Side-chain changes in a minibinder against a gp18 domain protein

The target is the cyanophage baseplate Pam3 plug gp18 domain-containing protein from Peptostreptococcaceae.

Target sequence: MNLDELTDTTLEEIEYLKIEKENIPYCFTYDYGKHIFEFEISYNEVNDFFTADLYLLEGINKIPIVIGEKIMLNQMLFKTKAYLNINLPKLIPYDFSENSKRAGFDEIDNIYLVVVKDVAI

Starting binder sequence: MTAEELIQLFRRAKKEIIKAAREMSREEKEAMIALARRKLKNGGELPRKISIYHIALSAVKDVLKEENQ

Folding the sequences together gives this model.
């Protein structure tokens, strides 16, 4: 089998983010479209799930967009804020094995936050 | 591209790799897994990008599990 023959140029353009559970709580920036966003990652030990806070960075300003978004398998993040006239990062938590039933502490290392690119804003 | 289209892209690629992996010897499958793990460890600088090896690792593992049952 020659995997190089199966390489799709569309696949090569698909970005992902990873949750680094050992570093929680932590933040990072991510360029998406014409904006710079900041993610703050947290973990809920009581109910065993991860959350993301999303901010828009504009110069020295840090504008809260979503606070406490629960990270769930196969569910696009930030959908409830799609009404905003801002091209928010479109992320789908995905497990390529499809064996995970949830995005908990034990499963998160196998889960990729896959970035959905959209040709229309 | 929609979320559903993206997931179907991954699933179609995985199905093709599974078909090919069923024609491989056990030794070839184990070598492919080792290669995929090496490629993914060397994932490089940001931004990180999906690779065919993310899908291949999962696919070949599934075939090996199937053979052990």
């Amino acid at each position: 089998m020659n995997l190089d023959e199966l390489t799709d140029t569309t696949l090569e353009e698909i970005e992902y983010l990873k949750i680094e559970k050992e570093n929680i709580p932590y933040c990072f920036t991510y360029d998406y479209g014409k904006h710079i966003f900041e993610f703050e990652i947290s973990y809920n030990e009581v109910n065993d799930f991860f959350t993301a806070d999303l901010y828009l960075l504009e110069g020295i300003n840090k504008i809260p967009i979503v606070i406490g978004e629960k990270i769930m398998l196969n569910q696009m993040l930030f959908k409830t804020k799609a009404y905003l006239n801002i091209n928010l990062p479109k992320l789908i938590p995905y497990d390529f094995s499809e064996n995970s039933k949830r995005a908990g502490f034990d499963e998160i290392d196998n889960i990729y936050l896959v970035v959905v690119k959209d040709v229309a804003i | 591209m929609t979320a559903e289209e993206l997931i179907q892209l991954f699933r179609r690629a995985k199905k093709e790799i599974i078909k090919a992996a069923r024609e491989m010897s056990r030794e070839e499958k184990e070598a492919m897994i080792a290669l995929a793990r090496r490629k993914l460890k060397n994932g490089g600088e940001l931004p990180r990008k999906i690779s065919i090896y993310h899908i291949a690792l999962s696919a070949v593992k599934d075939v090996l599990k199937e053979e052990n049952q």

All structures and outcomes described here are computed predictions, untested by experiment.

The first design, R48F/S51W/I52V/I55G, scores far below the starting binder and yields no reliable complex. Originally, binder R48 pairs its backbone with target Y16, I52 rests on target L3 and L6, and I55 on target L11 and F96. Trimming both isoleucines plausibly removes hydrophobic support, although the four changes cannot be separated.

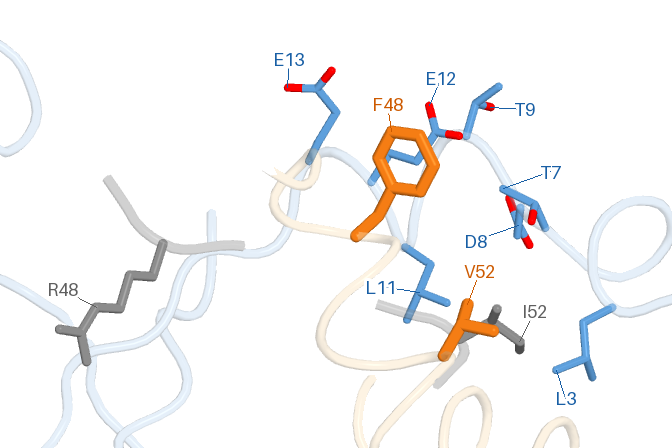
R48F and I52V, overlaid on the earlier pose near target L3, T7 and L11, with old side chains gray, new ones orange and target residues blue. Dashes in these pictures mark polar contacts in a single prediction; some don't hold up in repeat predictions, and the text doesn't count them.

M1K/I7T/R11H/R48E is also a much poorer predicted binder than the start, with no dependable placement. It alters binder I7, which lies against target Y94, and the arginines that form salt bridges with target E98 and E20. Lost packing and charge repulsion near E20 may both contribute.

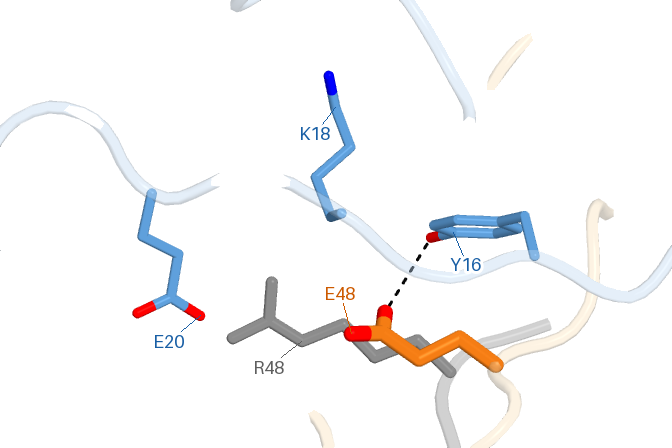
R48E beside target Y16, K18 and E20.

A13Q outperforms the start in silico and becomes the running best. The alanine, in the binder's first helix, has no stable partner. Glutamine reaches target T7 and D8 and hydrogen-bonds to the backbone of target L6 and D8, while binder L9 also meets D8. The amide probably helps by satisfying exposed backbone groups where a target helix gives way to a loop.

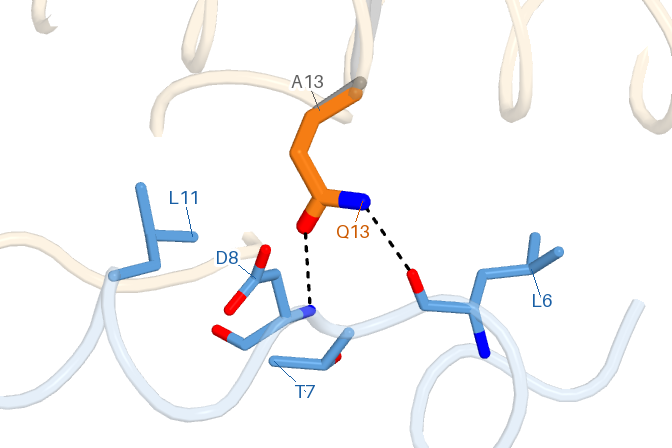
A13Q with target L6, T7, D8 and L11.

I17M is expected to reduce affinity. One helical turn beyond binder Q13, isoleucine touches target M1 and L3, whereas methionine settles on target L6. The flexible chain seems a poorer fit to the target's hydrophobic N-terminus, and isoleucine stays.

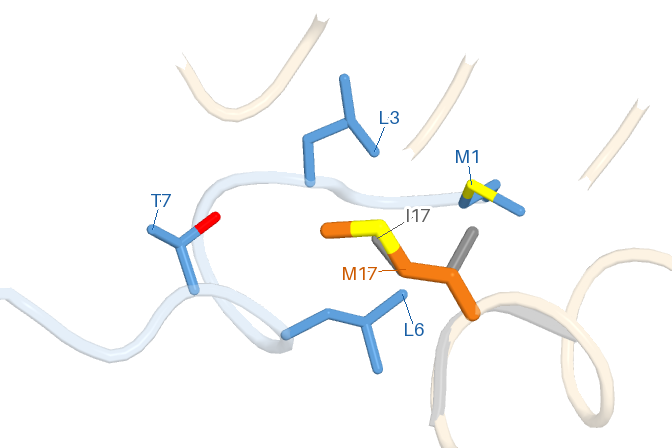
I17M among target M1, L3, L6 and T7.

K19E scores level with the running best and is not kept. Neither side chain engages the target, which may explain why reversing the charge matters so little.

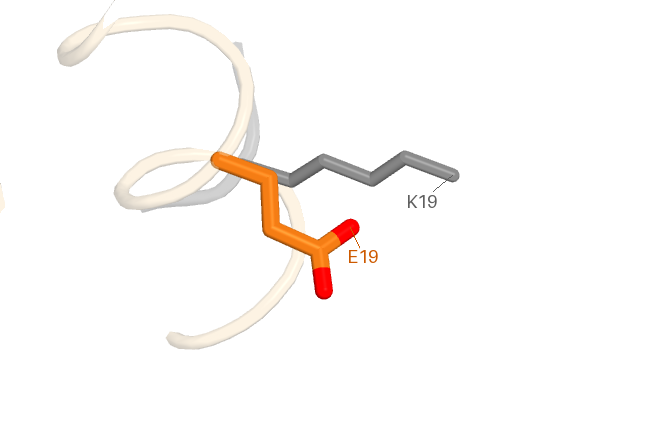
K19E, with no target residue near enough to show.

The predicted effect of R48Q is neutral, so arginine remains. Both versions of this binder loop residue lie against target Y16 and pair with its backbone, and glutamine adds another hydrogen bond to it. Backbone pairing does not need a positive charge, and the salt bridge to target E20 is already absent from the running best.

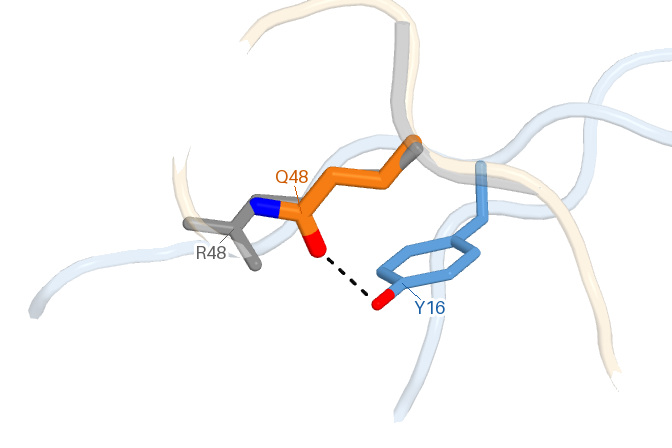
R48Q against target Y16.

S58P scores above the running best and is carried forward. In the binder's third helix, serine hydrogen-bonds to the backbone of target F96; proline gives up that bond but touches both F96 and S97. Binder K14 meanwhile trades its bond to F96 for a salt bridge with target E98, and binder I52 leaves target L11. The gain may come from the ring's packing or from the neighboring rearrangement.

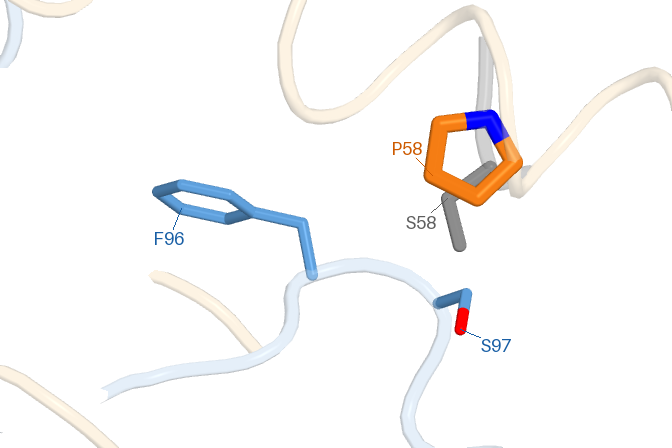
S58P next to target F96 and S97.

E16I leaves predicted binding essentially unchanged and is set aside. Isoleucine makes fuller contact with target L6 than glutamate does, but this apparently peripheral packing adds little.

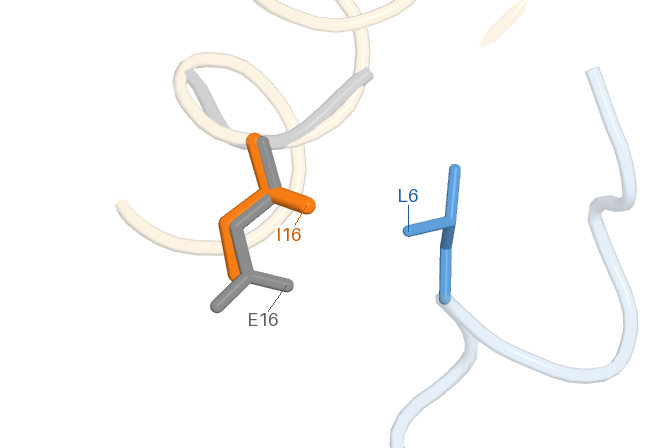
E16I beside target L6.

Q13A/K14R/G44E/I50N underperforms the running best in silico by a wide margin. Binder position 13 loses its hydrogen bonds, and position 14 its links to target S97 and E98. Binder I50, which nestles among target I14, Y16 and F96, becomes a polar residue that only pairs with the backbone of target E12. Position 44 stays clear of the target. Three anchors thus weaken together, and their shares of the loss are unknown.

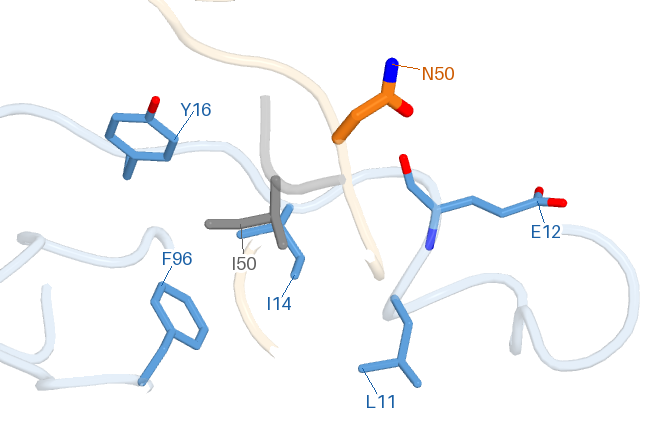
I50N with target L11, E12, I14, Y16 and F96.

N42Q scores about the same as the running best and is dropped. Neither amide in this binder loop makes a lasting target contact.

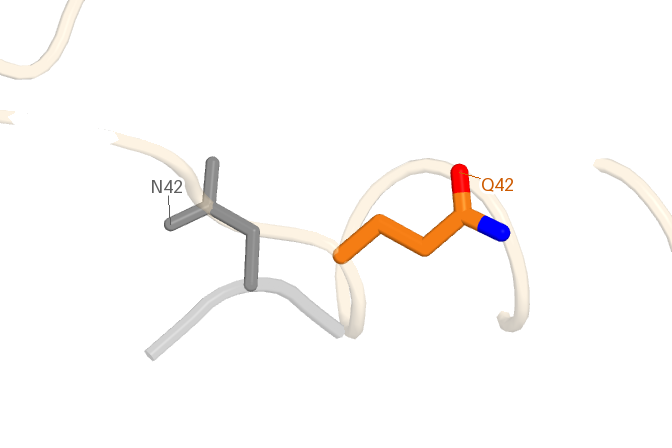
N42Q, with no target residue within drawing range.

A3G/L6I/K41A/G43P is a better predicted binder and becomes the running best. Glycine largely withdraws from target I92, and binder I6 keeps the contact with target I14 while shifting from V114 to V116. Binder A41 has no partner and P43 only grazes target Y16, but binder I50 and I52 both gain contact with target L11. Improved hydrophobic seating is a reasonable inference, though no single change can be credited.

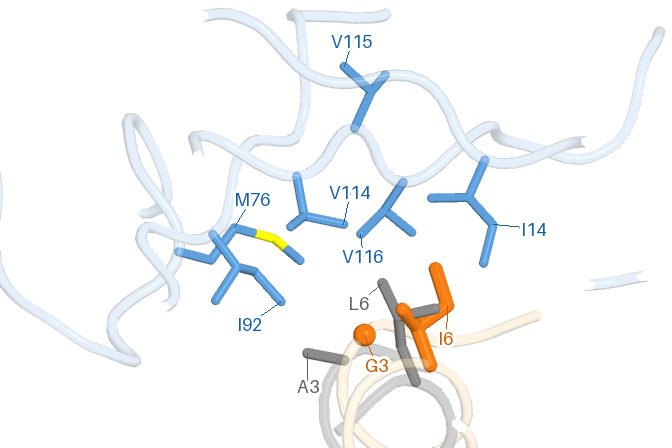
L6I and A3G near target I14, I92, V114 and V116.

F10H has a neutral predicted effect and is not adopted. Binder F10 spans target L11, I14, Y94, F96 and V114. Histidine loses the aliphatic partners but hydrogen-bonds to Y94 and the F96 backbone, while binder M1 gains contacts that include backbone pairing with target K117. These additions may offset the lost packing and the loss of binder R11's salt bridge.

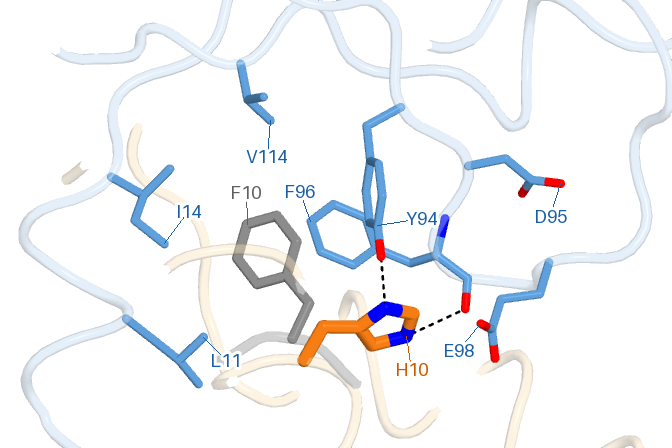
F10H among target L11, I14, Y94, F96 and V114.

G3S/I6V/A21G/A56V performs on a par with the running best, which stands. Binder V6 still meets target I14 and V116, V56 still meets target L3, and S3 reaches target V116. Binder I17 and I52 lose contact with target L3 and L11 respectively, but small gains elsewhere seem to balance this.

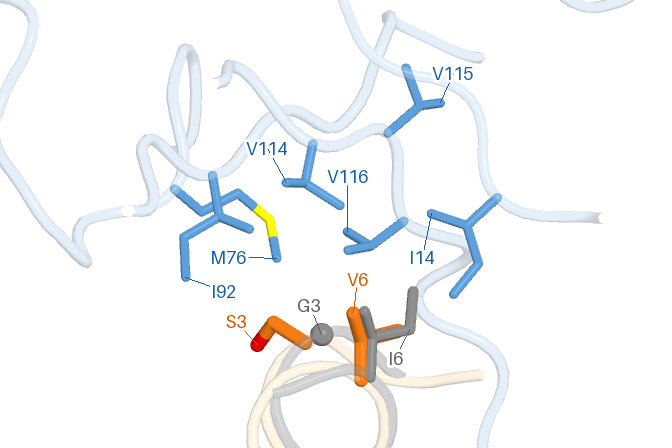
I6V and G3S near target I14, I92, V114 and V116.

The predicted effect of Q13A alone is negative, so glutamine is retained. Alanine cannot bond to the backbone of target L6 and D8, and binder R12 also loses its salt bridge to D8. This reversal supports the view that glutamine secures the first helix against that target loop.

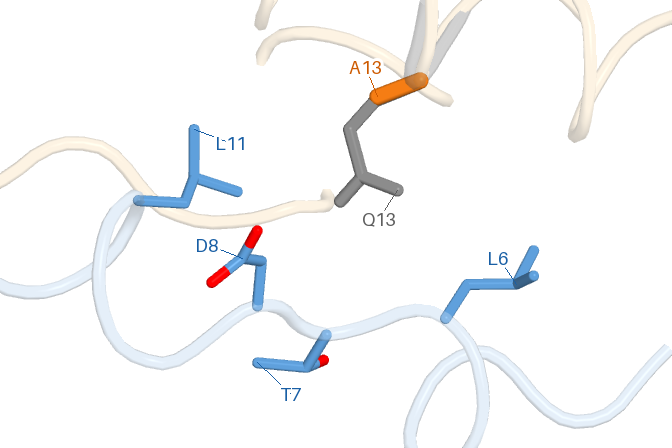
Q13A with target L6, T7, D8 and L11.

K65I makes no appreciable difference in silico and is left out. Near the end of the binder's third helix, neither residue holds a contact with the target.

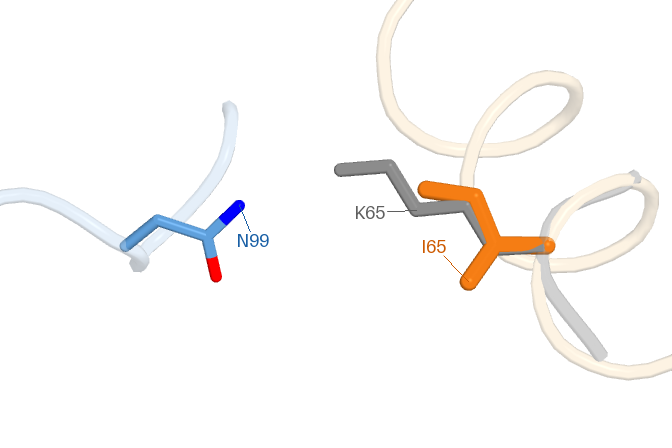
K65I with target N99 nearby.

I6L/Q13A/I50V/P58S scores below the running best. Binder L6 keeps hydrophobic partners and S58 regains its bond to target F96, but the shorter V50 no longer reaches target Y16, and A13 again releases the target loop. Losing glutamine is unfavorable on its own and could account for the result.

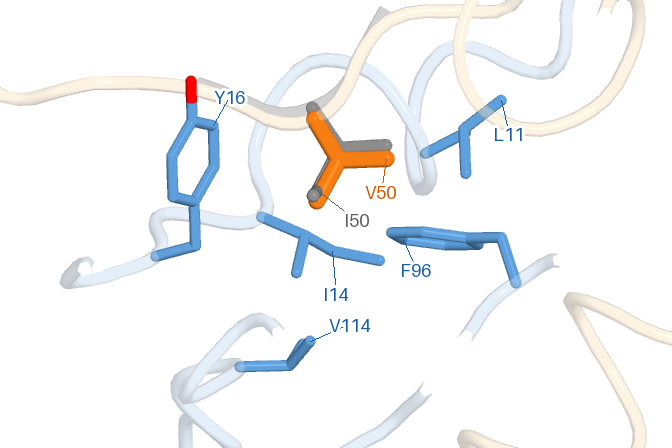
I50V among target L11, I14, Y16, F96 and V114.

I6L/R12T/I17Y/I50Y is neither a better nor a poorer predicted binder, and is not kept. Binder L6 loses target I14, and T12 lacks the salt bridge to target D8. However, binder Y17 covers target L3 and L6 and hydrogen-bonds to T7, while binder Y50 retains target L11, I14 and F96 along with the backbone pairing. Both sites appear to accommodate an aromatic ring, at least in this combination.

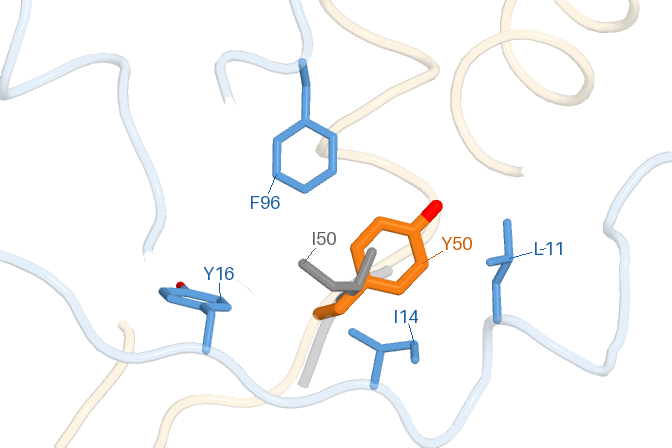
I50Y with target L11, I14, Y16 and F96.

P58S scores level with the running best, and proline stays. Serine restores the hydrogen bond to the backbone of target F96, while binder K14 loses its salt bridge to target E98. Proline's earlier advantage therefore seems to depend on the surrounding sequence, in a way the contacts do not explain.

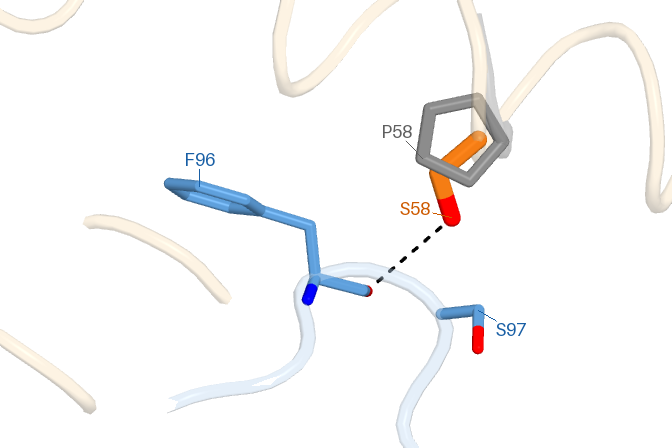
P58S next to target F96 and S97.

The best design overall carries A3G/L6I/A13Q/K41A/G43P/S58P. It scores far above the start and has a confidently predicted interface.

Final binder sequence: MTGEEIIQLFRRQKKEIIKAAREMSREEKEAMIALARRKLANPGELPRKISIYHIALPAVKDVLKEENQ

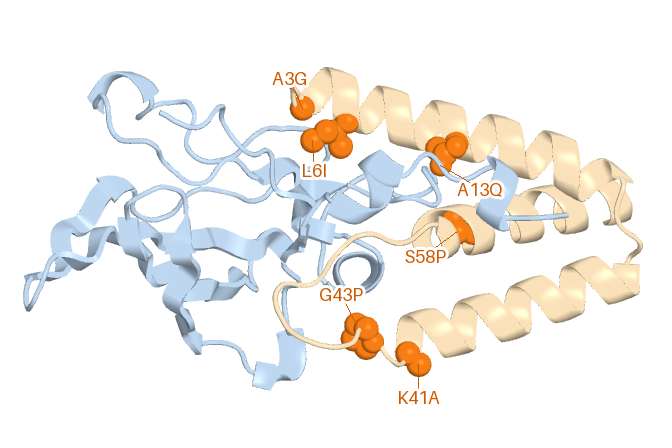
The final complex, with the target pale blue, the binder pale orange and side chains that differ from the start as orange spheres.

The predictions favor a binder that covers the target's hydrophobic surface and hydrogen-bonds to the backbone around it. Nonpolar side chains at binder positions 6, 7, 10, 50 and 55 together cover target L11, I14, Y94 and F96, while positions 17, 52 and 56 gather around target L3. The backbone at binder positions 48 and 50 pairs with target Y16 and I14. The best-supported single preference is glutamine at binder position 13, reaching the backbone of target L6 and D8. Basic residues at binder positions 11, 12 and 14 complement target E98 and D8, although individual salt bridges appear dispensable.

The models tolerate histidine at binder position 10, glutamine at 48 and, in the final sequence, either proline or serine at 58. The changes tried at 16, 19, 42 and 65 offer no predicted gain. The predictions disfavor alanine at 13, methionine at 17, and combinations that put small or polar residues in place of the isoleucines at 7, 50 or 55.